# An antibody Fv against an Actinomycetota nucleotidyltransferase domain protein

The surface this Fv starts out covering combines a hydrophobic stretch of helix, the proline-containing loop leading into it, and a neighboring patch of aspartates and arginines. It belongs to a nucleotidyltransferase domain protein from Actinomycetota. All structures and binding changes here are computed predictions, with no measurement to confirm them.

Target sequence: MYPAAAHPACVRYDTHMTSREAIRRLNRDRKKLRALHVLHIAVFGSTARDEATPHSDVDLLVEFEPGAPVGLFAYVRLLDHLADVMNSRIDLATPGALRPEMRDEIMAEAIRAF

Starting Fv: VH: QVQLQQSGPELVRPGASVKMSCKASGYDFTRSLAHWVKQRPGQALEWIGMIYTRFGTVTLNQKFRGKATLNVDKSSNTAYMQLSSLTSEDSAVYYCARVDISNIYWGQGTTLTVSS VL: DIQMTQSPASLSASVGETVTITCRASENVGNLLTWYQQKQGKSPQLLVYNANNLAEGVPSRFSGSGSGTQFSLKINSLQPEDFGGYFCQHDYSPPYTFGGGTKLEVK

The predicted pose of the binder on its target:
Amino acid sequence: MYPAAAHPACVRYDTHMTSREAIRRLNRDRKKLRALHVLHIAVFGSTARDEATPHSDVDLLVEFEPGAPVGLFAYVRLLDHLADVMNSRIDLATPGALRPEMRDEIMAEAIRAF
Amino acid sequence: QVQLQQSGPELVRPGASVKMSCKASGYDFTRSLAHWVKQRPGQALEWIGMIYTRFGTVTLNQKFRGKATLNVDKSSNTAYMQLSSLTSEDSAVYYCARVDISNIYWGQGTTLTVSS
Amino acid sequence: DIQMTQSPASLSASVGETVTITCRASENVGNLLTWYQQKQGKSPQLLVYNANNLAEGVPSRFSGSGSGTQFSLKINSLQPEDFGGYFCQHDYSPPYTFGGGTKLEVK
């Protein structure tokens, strides 16, 4: 009999991000993300397909406000912030930065948080 | 110690293609922006483009469309740039740079000489 | 594309002097302006990012200032190791263009 420690602790060691939880966290952080010039953000990849493993990164698609002053370090800083929000490794992409051969697939599977 | 090691000098003929590499060591750069810049002798740097190493997502300077192709191999932590249809105007030193949270790391440069 | 105009193209100064290098952007780039040092035959090295933030390990005699379209790099009390090339770059929107560079030479 070890239900409490085995159940929450063992599951958490192997717990991975679901699309529902990822979306919830992004929406809770909406005010801060808006202050970082984020217009829209969505989840894609294995997390969006609910195929994530404990080793999967959370794939995020970000659209910035038009004309937003997003530079090299601001982009990386946003990655660092989102890693804290998700308590996970984050991959961040923008629609304009997607390779053409991947764009349609990614845009089709993305689940928008806001 | 973080290092970016670029491939060695290249001497090629006009019309050929060349593929250069930029291997990171001492830190995991699989989640970084790899940038490529061109510097002709005595001239300013020109930004060629960047690739987000996780997904291979490329943003390319319009001037280099059809000239440069960027790729990444995450398993070896190596970014690649291929230059095609080489002319003497492509003779330059090519640098890679990688951006992480707190710094920009530069490779030592790859010298390309295009000669008939 | 955003054009970066850097001046002066060359500058002679003595150890101990204070020098200022400027960079002008053709469009408003906010504070998204980076300064690099490049010694002869070497790759660039980061000095300043976001207009006024010193990179790790950069001596406090370096300082960056400006916003919008006008930026400056100031080097107080020049040291022998400060001679070389200096470049600005905006990182506001692709393409991330560079200034033409400044060669800082010992007088």

Numbering runs sequentially along each chain, without an antibody scheme. Binder residues carry VH or VL, and all others are the target's. Each variant is built on and compared with the reference, the best design up to that point.

## CDR-H2 and the rim of the site

VH p.Thr57Asn + VH p.Asp100Tyr is predicted to bind about as tightly as the starting design. VH Thr57 rests against Ala97 and Leu98, whereas the asparagine only grazes Ile90 and Asp91 in a shifted pose. The tyrosine finds no lasting partner, and VH Ile101 leaves Val76 and Asp80. These losses carry no evident cost, and the reference stays.

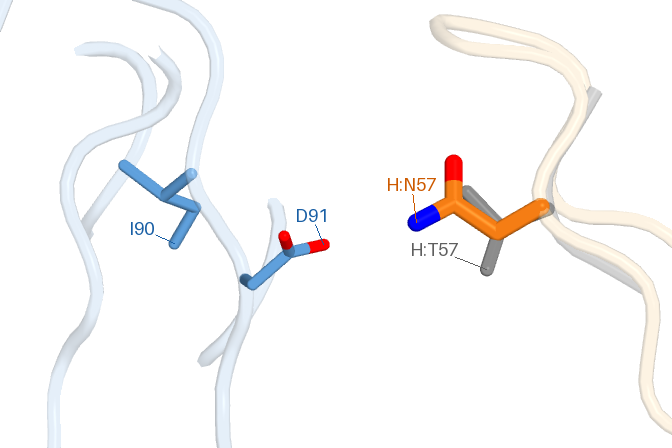
VH p.Thr57Asn near Ile90 and Asp91, with the old binder laid onto the new pose; in close-ups, old side chains are gray, new ones orange and target residues blue. In every panel, a dashed line is a polar contact in that particular model; the text counts only contacts that most of the models share.

For VH p.Gly56Ser + VL p.Tyr92Trp, the predicted effect is neutral. The backbone hydrogen bond from VH Gly56 to Arg99 disappears. VL Trp92 keeps the tyrosine's packing on Pro69 and adds a main-chain hydrogen bond with Val70. Gain and loss may cancel, and neither change is kept.

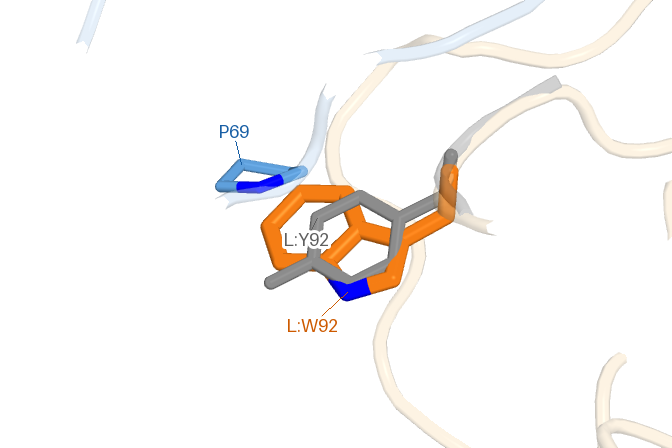
VL p.Tyr92Trp beside Pro69, with the old binder laid onto the new pose.

VH p.Phe55Leu + VH p.Gly56Asn scores level with the reference. VH residue 55 trades Phe44 for Ala93 and Met102, one nonpolar contact surface for another. VH Asn56 merely brushes Arg99, and VH Arg31 loses its salt bridge to Asp91. The loop seems tolerant in this pose, and the reference is unchanged.

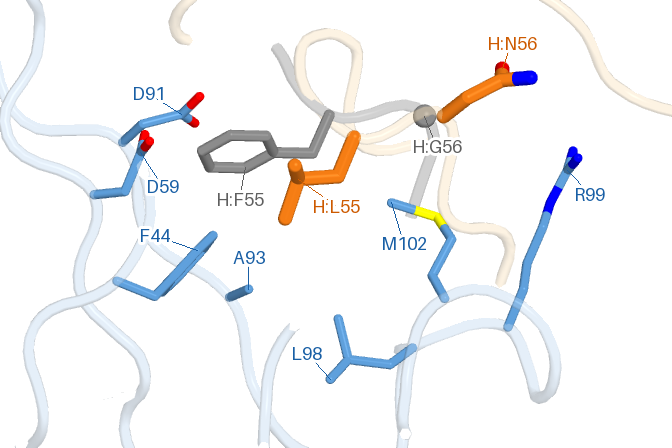
VH p.Phe55Leu + VH p.Gly56Asn among Phe44, Ala93, Arg99 and Met102.

VH p.Thr30Ile + VH p.Asn103Pro is computed to be unfavorable and is dropped. VH Thr30 has no stable contact and VH Asn103 hardly reaches Phe73, so the old contacts explain little, and the variant cannot be placed reliably. Proline restricts the backbone and might distort CDR-H3, but that is conjecture.

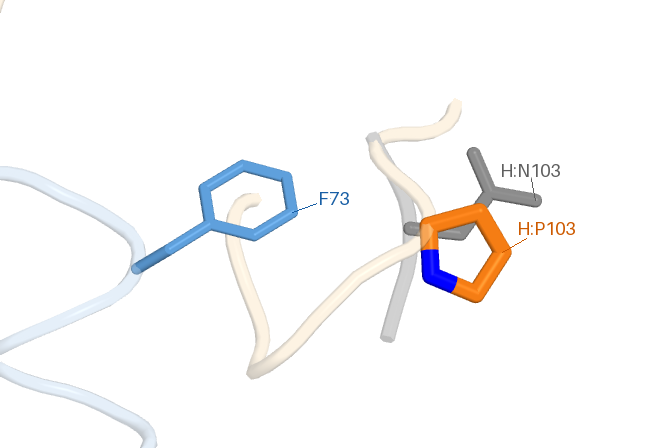
VH p.Asn103Pro near Phe73, with the variant laid onto the earlier design's pose.

VH p.Arg54Gly + VL p.Leu32Gly leaves predicted affinity about where it was. Removing these side chains costs the salt bridges from VH Arg54 to Asp59 and Asp91, along with the packing of VL Leu32 on Pro69. Apparently these contacts are worth little net in the starting pose, which remains the reference.

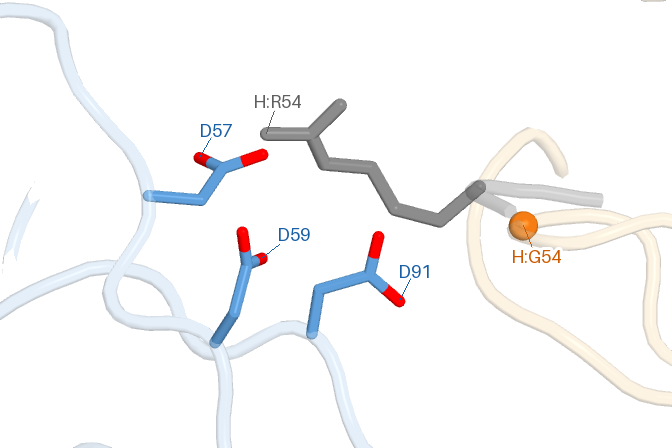
VH p.Arg54Gly facing Asp57, Asp59 and Asp91.

VH p.Thr57Gln + VL p.Leu32Ala is expected to enhance affinity and becomes the reference. The pose shifts: VH Gln57 hydrogen-bonds to Asp57 in place of the threonine's packing on Ala97 and Leu98, and the smaller VL Ala32 sits on Val70 instead of Pro69.

VH Arg31 also exchanges Asp57 and Asp91 for salt bridges with Asp80 and Asp84 on the helix, escaping the like charge of Arg89. That better charge match plausibly helps, though neither change can be credited alone.

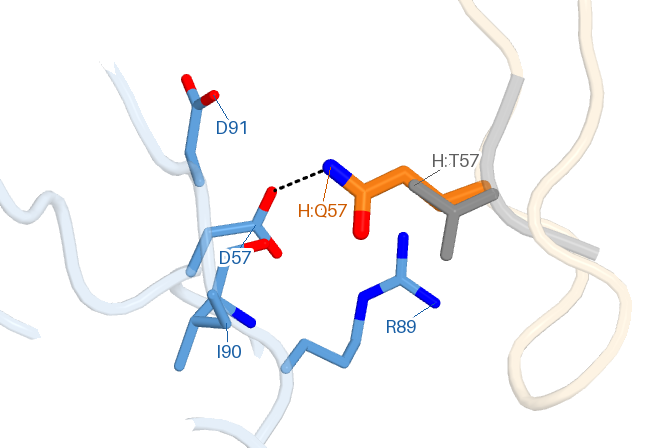
VH p.Thr57Gln near Asp57, Arg89, Ile90 and Asp91, with the old binder laid onto the new pose.

## The Pro69 loop and the adjoining helix

VL p.Asn31Phe + VL p.Ala32Leu is predicted to bind much more weakly. In the reference, VL Asn31 packs on Pro69 and hydrogen-bonds to the backbone of Ala68 and Val70. A phenyl ring cannot make those bonds and finds no steady contact. The leucine returns to Pro69, the pose moves, and VH Phe55 leaves Ala83. Both changes are discarded.

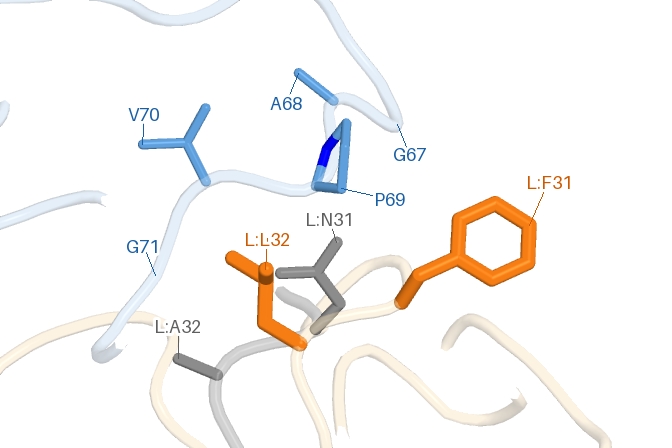
VL p.Asn31Phe + VL p.Ala32Leu along the loop from Gly67 to Gly71.

The predicted effect of VH p.Ile101Gly + VL p.Tyr49Met is positive, and both are carried forward. VH Gly101 gives up packing on Val76 and Arg77 but retains the backbone hydrogen bond to Arg77. The flexible VL Met49, a framework residue, covers Phe73 as the tyrosine did. Leu72 gains packing from VH Leu33 and a main-chain bond with VL Asp91, so less bulk may let the helix settle closer.

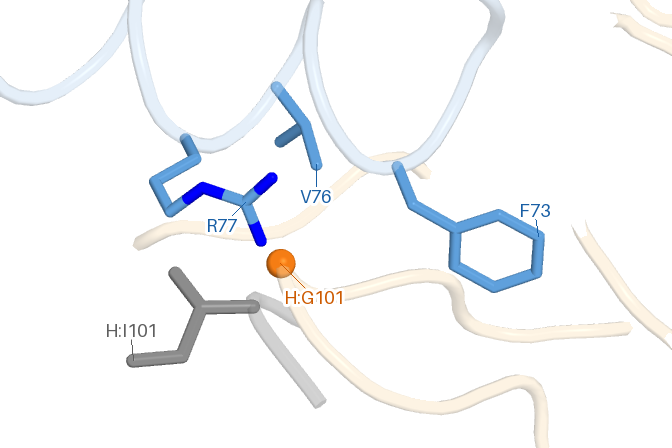
VH p.Ile101Gly beside Phe73, Val76 and Arg77.

VH p.His35Trp + VH p.Gly101Ile scores below this new reference and is set aside. The tryptophan packs on Leu72, as the histidine does, while the restored isoleucine leans on Arg77 without the backbone bond. VL Tyr92 gains Val70, but VL Asn50 lets go of Pro69 and Val70. This fits a preference for little bulk against the helix, although either change could be responsible.

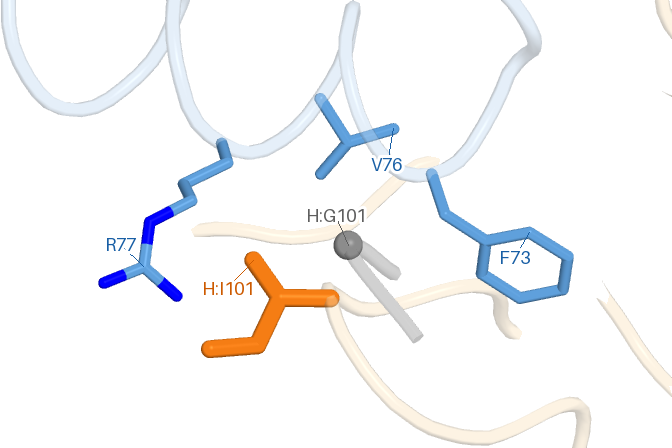
VH p.Gly101Ile beside Phe73, Val76 and Arg77.

## The helix aspartates and the Leu72 region

VH p.Tyr52His + VH p.Arg54Leu is computed to be strongly unfavorable and is not kept. In the reference, VH Tyr52 packs on Leu79 and hydrogen-bonds to Asp80. VH Arg54 pairs with Asp80 and Asp84, bonds to the Asp80 backbone and lies on Ala83.

The variant has no reliable pose, but histidine is shorter and leucine cannot form salt bridges. Losing this arginine was tolerated earlier, so any dependence on it probably belongs to the shifted pose.

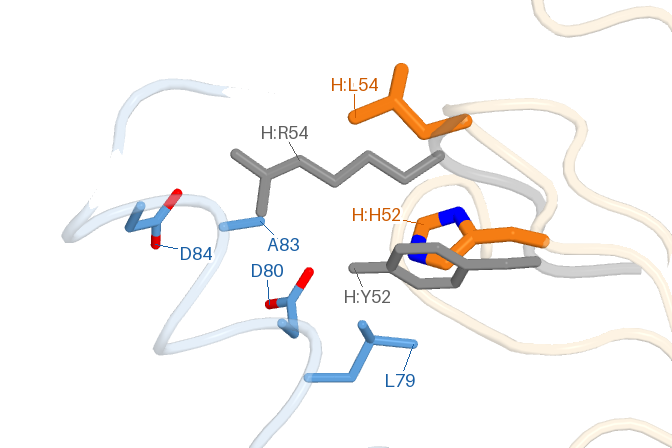
VH p.Tyr52His + VH p.Arg54Leu near Leu79, Asp80, Ala83 and Asp84, with the variant laid onto the earlier design's pose.

VL p.Asp91Trp + VL p.Tyr92Leu is expected to reduce affinity sharply. VL Asp91 fits against Gly71 and Leu72 and bonds to the Leu72 backbone through both side chain and main chain. Tryptophan keeps the main-chain bond and packs on Leu72 and Phe73, while the leucine moves from Gly96 to Pro69 and Val70.

The added packing apparently cannot repay the lost side-chain bond or the loosened contacts of VH Leu33, VH Arg54 and VL Asn31. The reference stands.

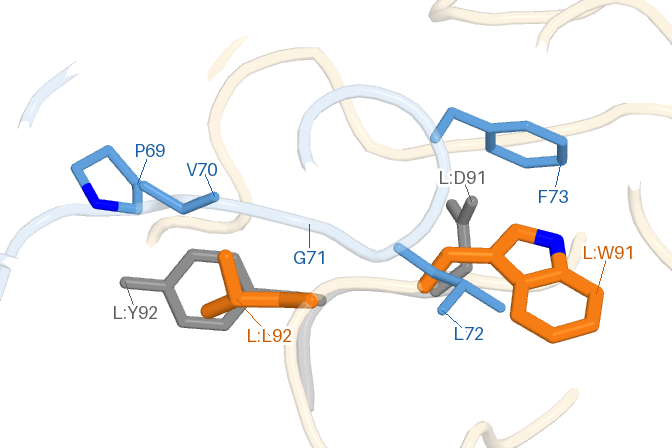
VL p.Asp91Trp + VL p.Tyr92Leu near Pro69 through Phe73, with the old binder laid onto the new pose.

VL p.Asn31Trp + VL p.Asp91Tyr scores far below the reference and is dropped. The tryptophan loses the asparagine's hold on the Pro69 loop, and the tyrosine packs on Leu72 without hydrogen bonding. VH Leu33 and VH His35 also come off Leu72, and VL Ala32 off Val70. Large rings seem poor substitutes for small polar groups that engage the target's backbone.

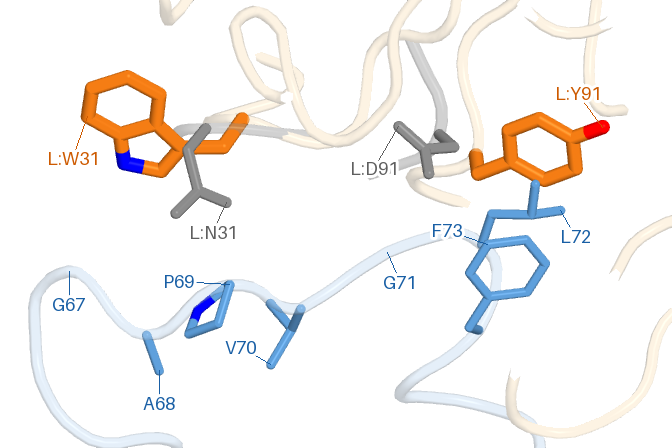
VL p.Asn31Trp + VL p.Asp91Tyr along Gly67 through Phe73.

With VH p.Tyr52Ser + VH p.Phe55Pro, the predicted effect is strongly negative. Serine loses the tyrosine's contacts with Leu79 and Asp80. VH Phe55 lies across Ala83, Ser88 and Arg89, with a backbone bond to Arg89, whereas proline only skims Leu92.

The pose shifts, bringing VH Arg54 to Asp57 and VH Gln57 to Ala93 and Ala97, while VH Arg31 loses its Asp84 salt bridge. The two aromatics may help hold the Fv on the helix, and both are retained.

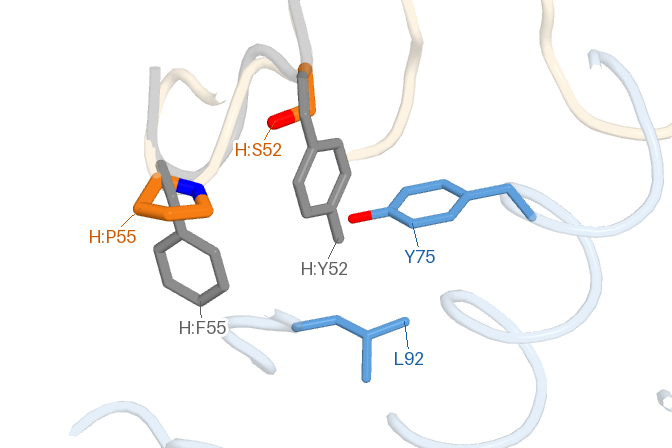
VH p.Tyr52Ser + VH p.Phe55Pro near Tyr75 and Leu92, with the old binder laid onto the new pose.

VL p.Asn31Gln + VL p.Tyr96Val is predicted to bind more weakly and is not adopted. Glutamine keeps the amide but, one carbon longer, misses the backbone bonds to Ala68 and Val70. Valine scarcely reaches Leu72, where the tyrosine packs, and VL Ala32 and VL Asn50 lose their loop contacts. Side-chain length appears to matter as well as chemistry.

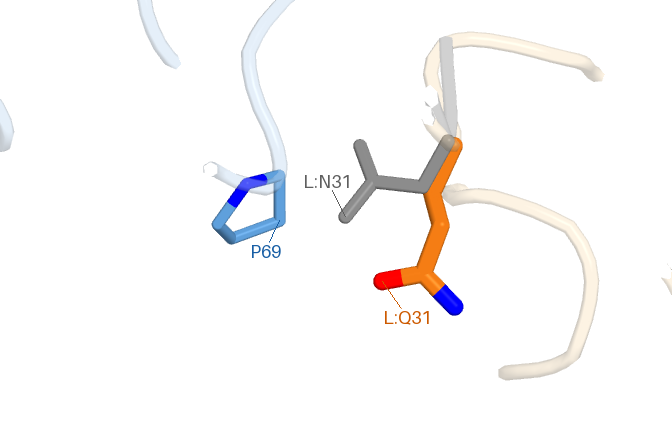
VL p.Asn31Gln beside Pro69, with the old binder laid onto the new pose.

## The VH loops along the helix face

VH p.Val99Glu + VH p.Ser102Asp is computed to be favorable and becomes the reference. VH Glu99 preserves the valine's packing on Leu72 and Phe73 and adds a hydrogen bond to the Phe73 backbone. Backbone NH groups near the start of a helix often lack partners, which could suit a carboxylate.

VH Asp102 forms a salt bridge with Arg77, which the serine only brushes. VH Met50 replaces VH His35 on Leu72, while VL Asn50 loses its bond to Val70 and VL Tyr92 leaves Gly96. Either acid, or both, may drive the gain.

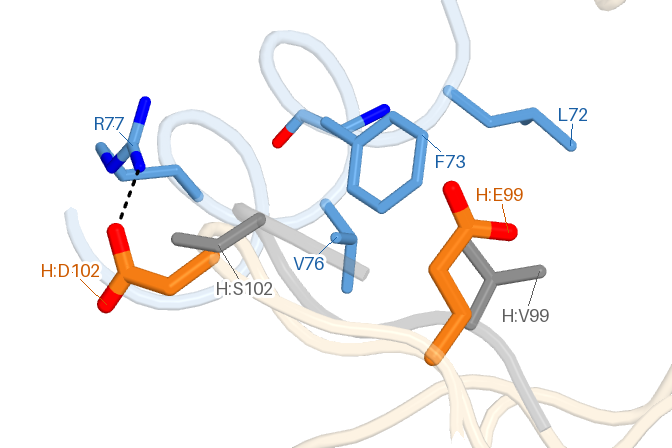
VH p.Val99Glu + VH p.Ser102Asp facing Leu72, Phe73, Val76 and Arg77.

VH p.Asp102Tyr + VL p.Ala32Gly is expected to reduce affinity, so the reference holds. Tyrosine packs on Arg77 but gives up the charge pair. Glycine lacks the methyl group that rests on Val70, and VH Leu33 slips off Leu72. The salt bridge and the small nonpolar contact may both contribute.

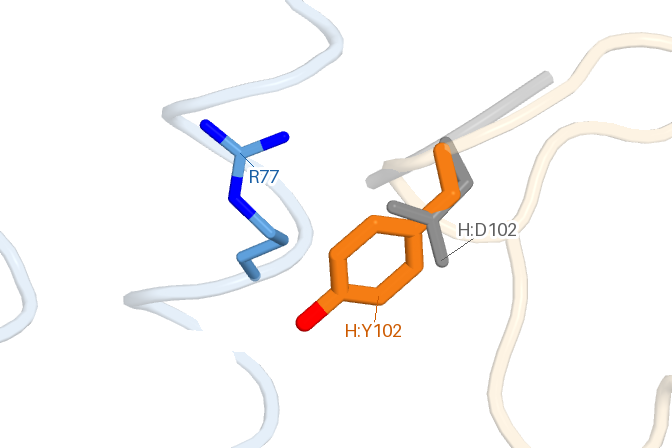
VH p.Asp102Tyr beside Arg77.

VH p.Arg31Asn + VH p.Asp100Arg scores far below the reference and is discarded, with no dependable pose to inspect. A neutral asparagine cannot reproduce the salt bridges from VH Arg31 to Asp80 and Asp84. VH Asp100 only grazes Phe73 and Val76, and tyrosine was tolerated there earlier, but arginine puts positive charge into a loop facing Arg77. Both are plausible causes.

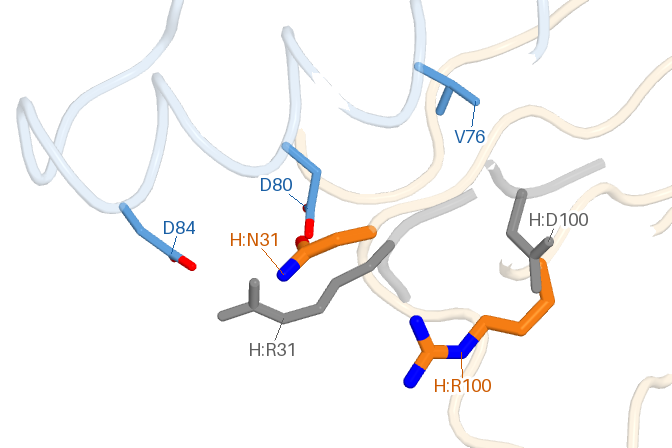
VH p.Arg31Asn + VH p.Asp100Arg near Val76, Asp80 and Asp84, with the variant laid onto the earlier design's pose.

## The whole interface

The best design carries VH p.Thr57Gln + VH p.Val99Glu + VH p.Ile101Gly + VH p.Ser102Asp + VL p.Leu32Ala + VL p.Tyr49Met. It is predicted to bind far more tightly than the starting Fv, with moderate confidence in the modelled interface.

Final Fv: VH: QVQLQQSGPELVRPGASVKMSCKASGYDFTRSLAHWVKQRPGQALEWIGMIYTRFGQVTLNQKFRGKATLNVDKSSNTAYMQLSSLTSEDSAVYYCAREDGDNIYWGQGTTLTVSS VL: DIQMTQSPASLSASVGETVTITCRASENVGNALTWYQQKQGKSPQLLVMNANNLAEGVPSRFSGSGSGTQFSLKINSLQPEDFGGYFCQHDYSPPYTFGGGTKLEVK

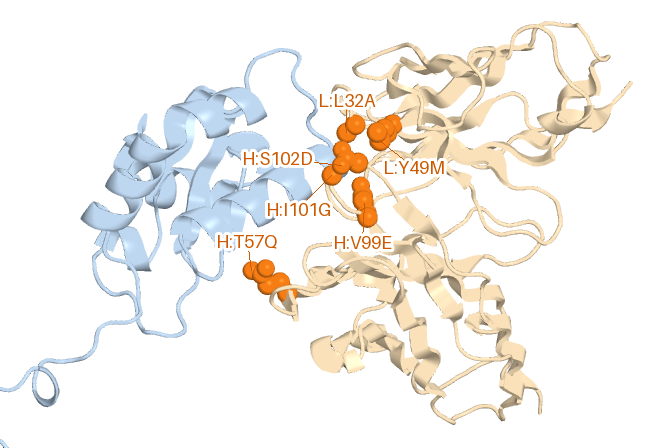
The final complex, with the target pale blue, the binder pale orange and side chains that differ from the start as orange spheres.

The predictions favor a binder centered on the helix from Leu72 to Asp84. Leu72 and Phe73 take nonpolar cover from VH Leu33, VH Met50, VH Ile104, VL Met49 and VL Tyr96. Alongside that cover, the target's backbone calls for well-placed hydrogen-bonding groups: VL Asn31 at Ala68 and Val70, VL Asp91 at Leu72, and VH Glu99 at Phe73.

Further along, the favored pattern is complementary charge, with VH Asp102 opposite Arg77, and VH Arg31 and VH Arg54 opposite Asp80 and Asp84. The aromatic VH Tyr52 and VH Phe55 cover Val76, Leu79 and Ala83, while VH Gln57 now bonds to the Ile90 backbone. Small residues appear to suit VH position 101 and VL position 32.

The predictions argue against large rings at VL positions 31 and 91, renewed bulk against the helix, proline in CDR-H2 or CDR-H3, and removing the charges that pair with the helix. Because every variant combines changes, these preferences are inferences, best supported where a position responds alike with different partners, as VL positions 31 and 91 and VH position 52 do.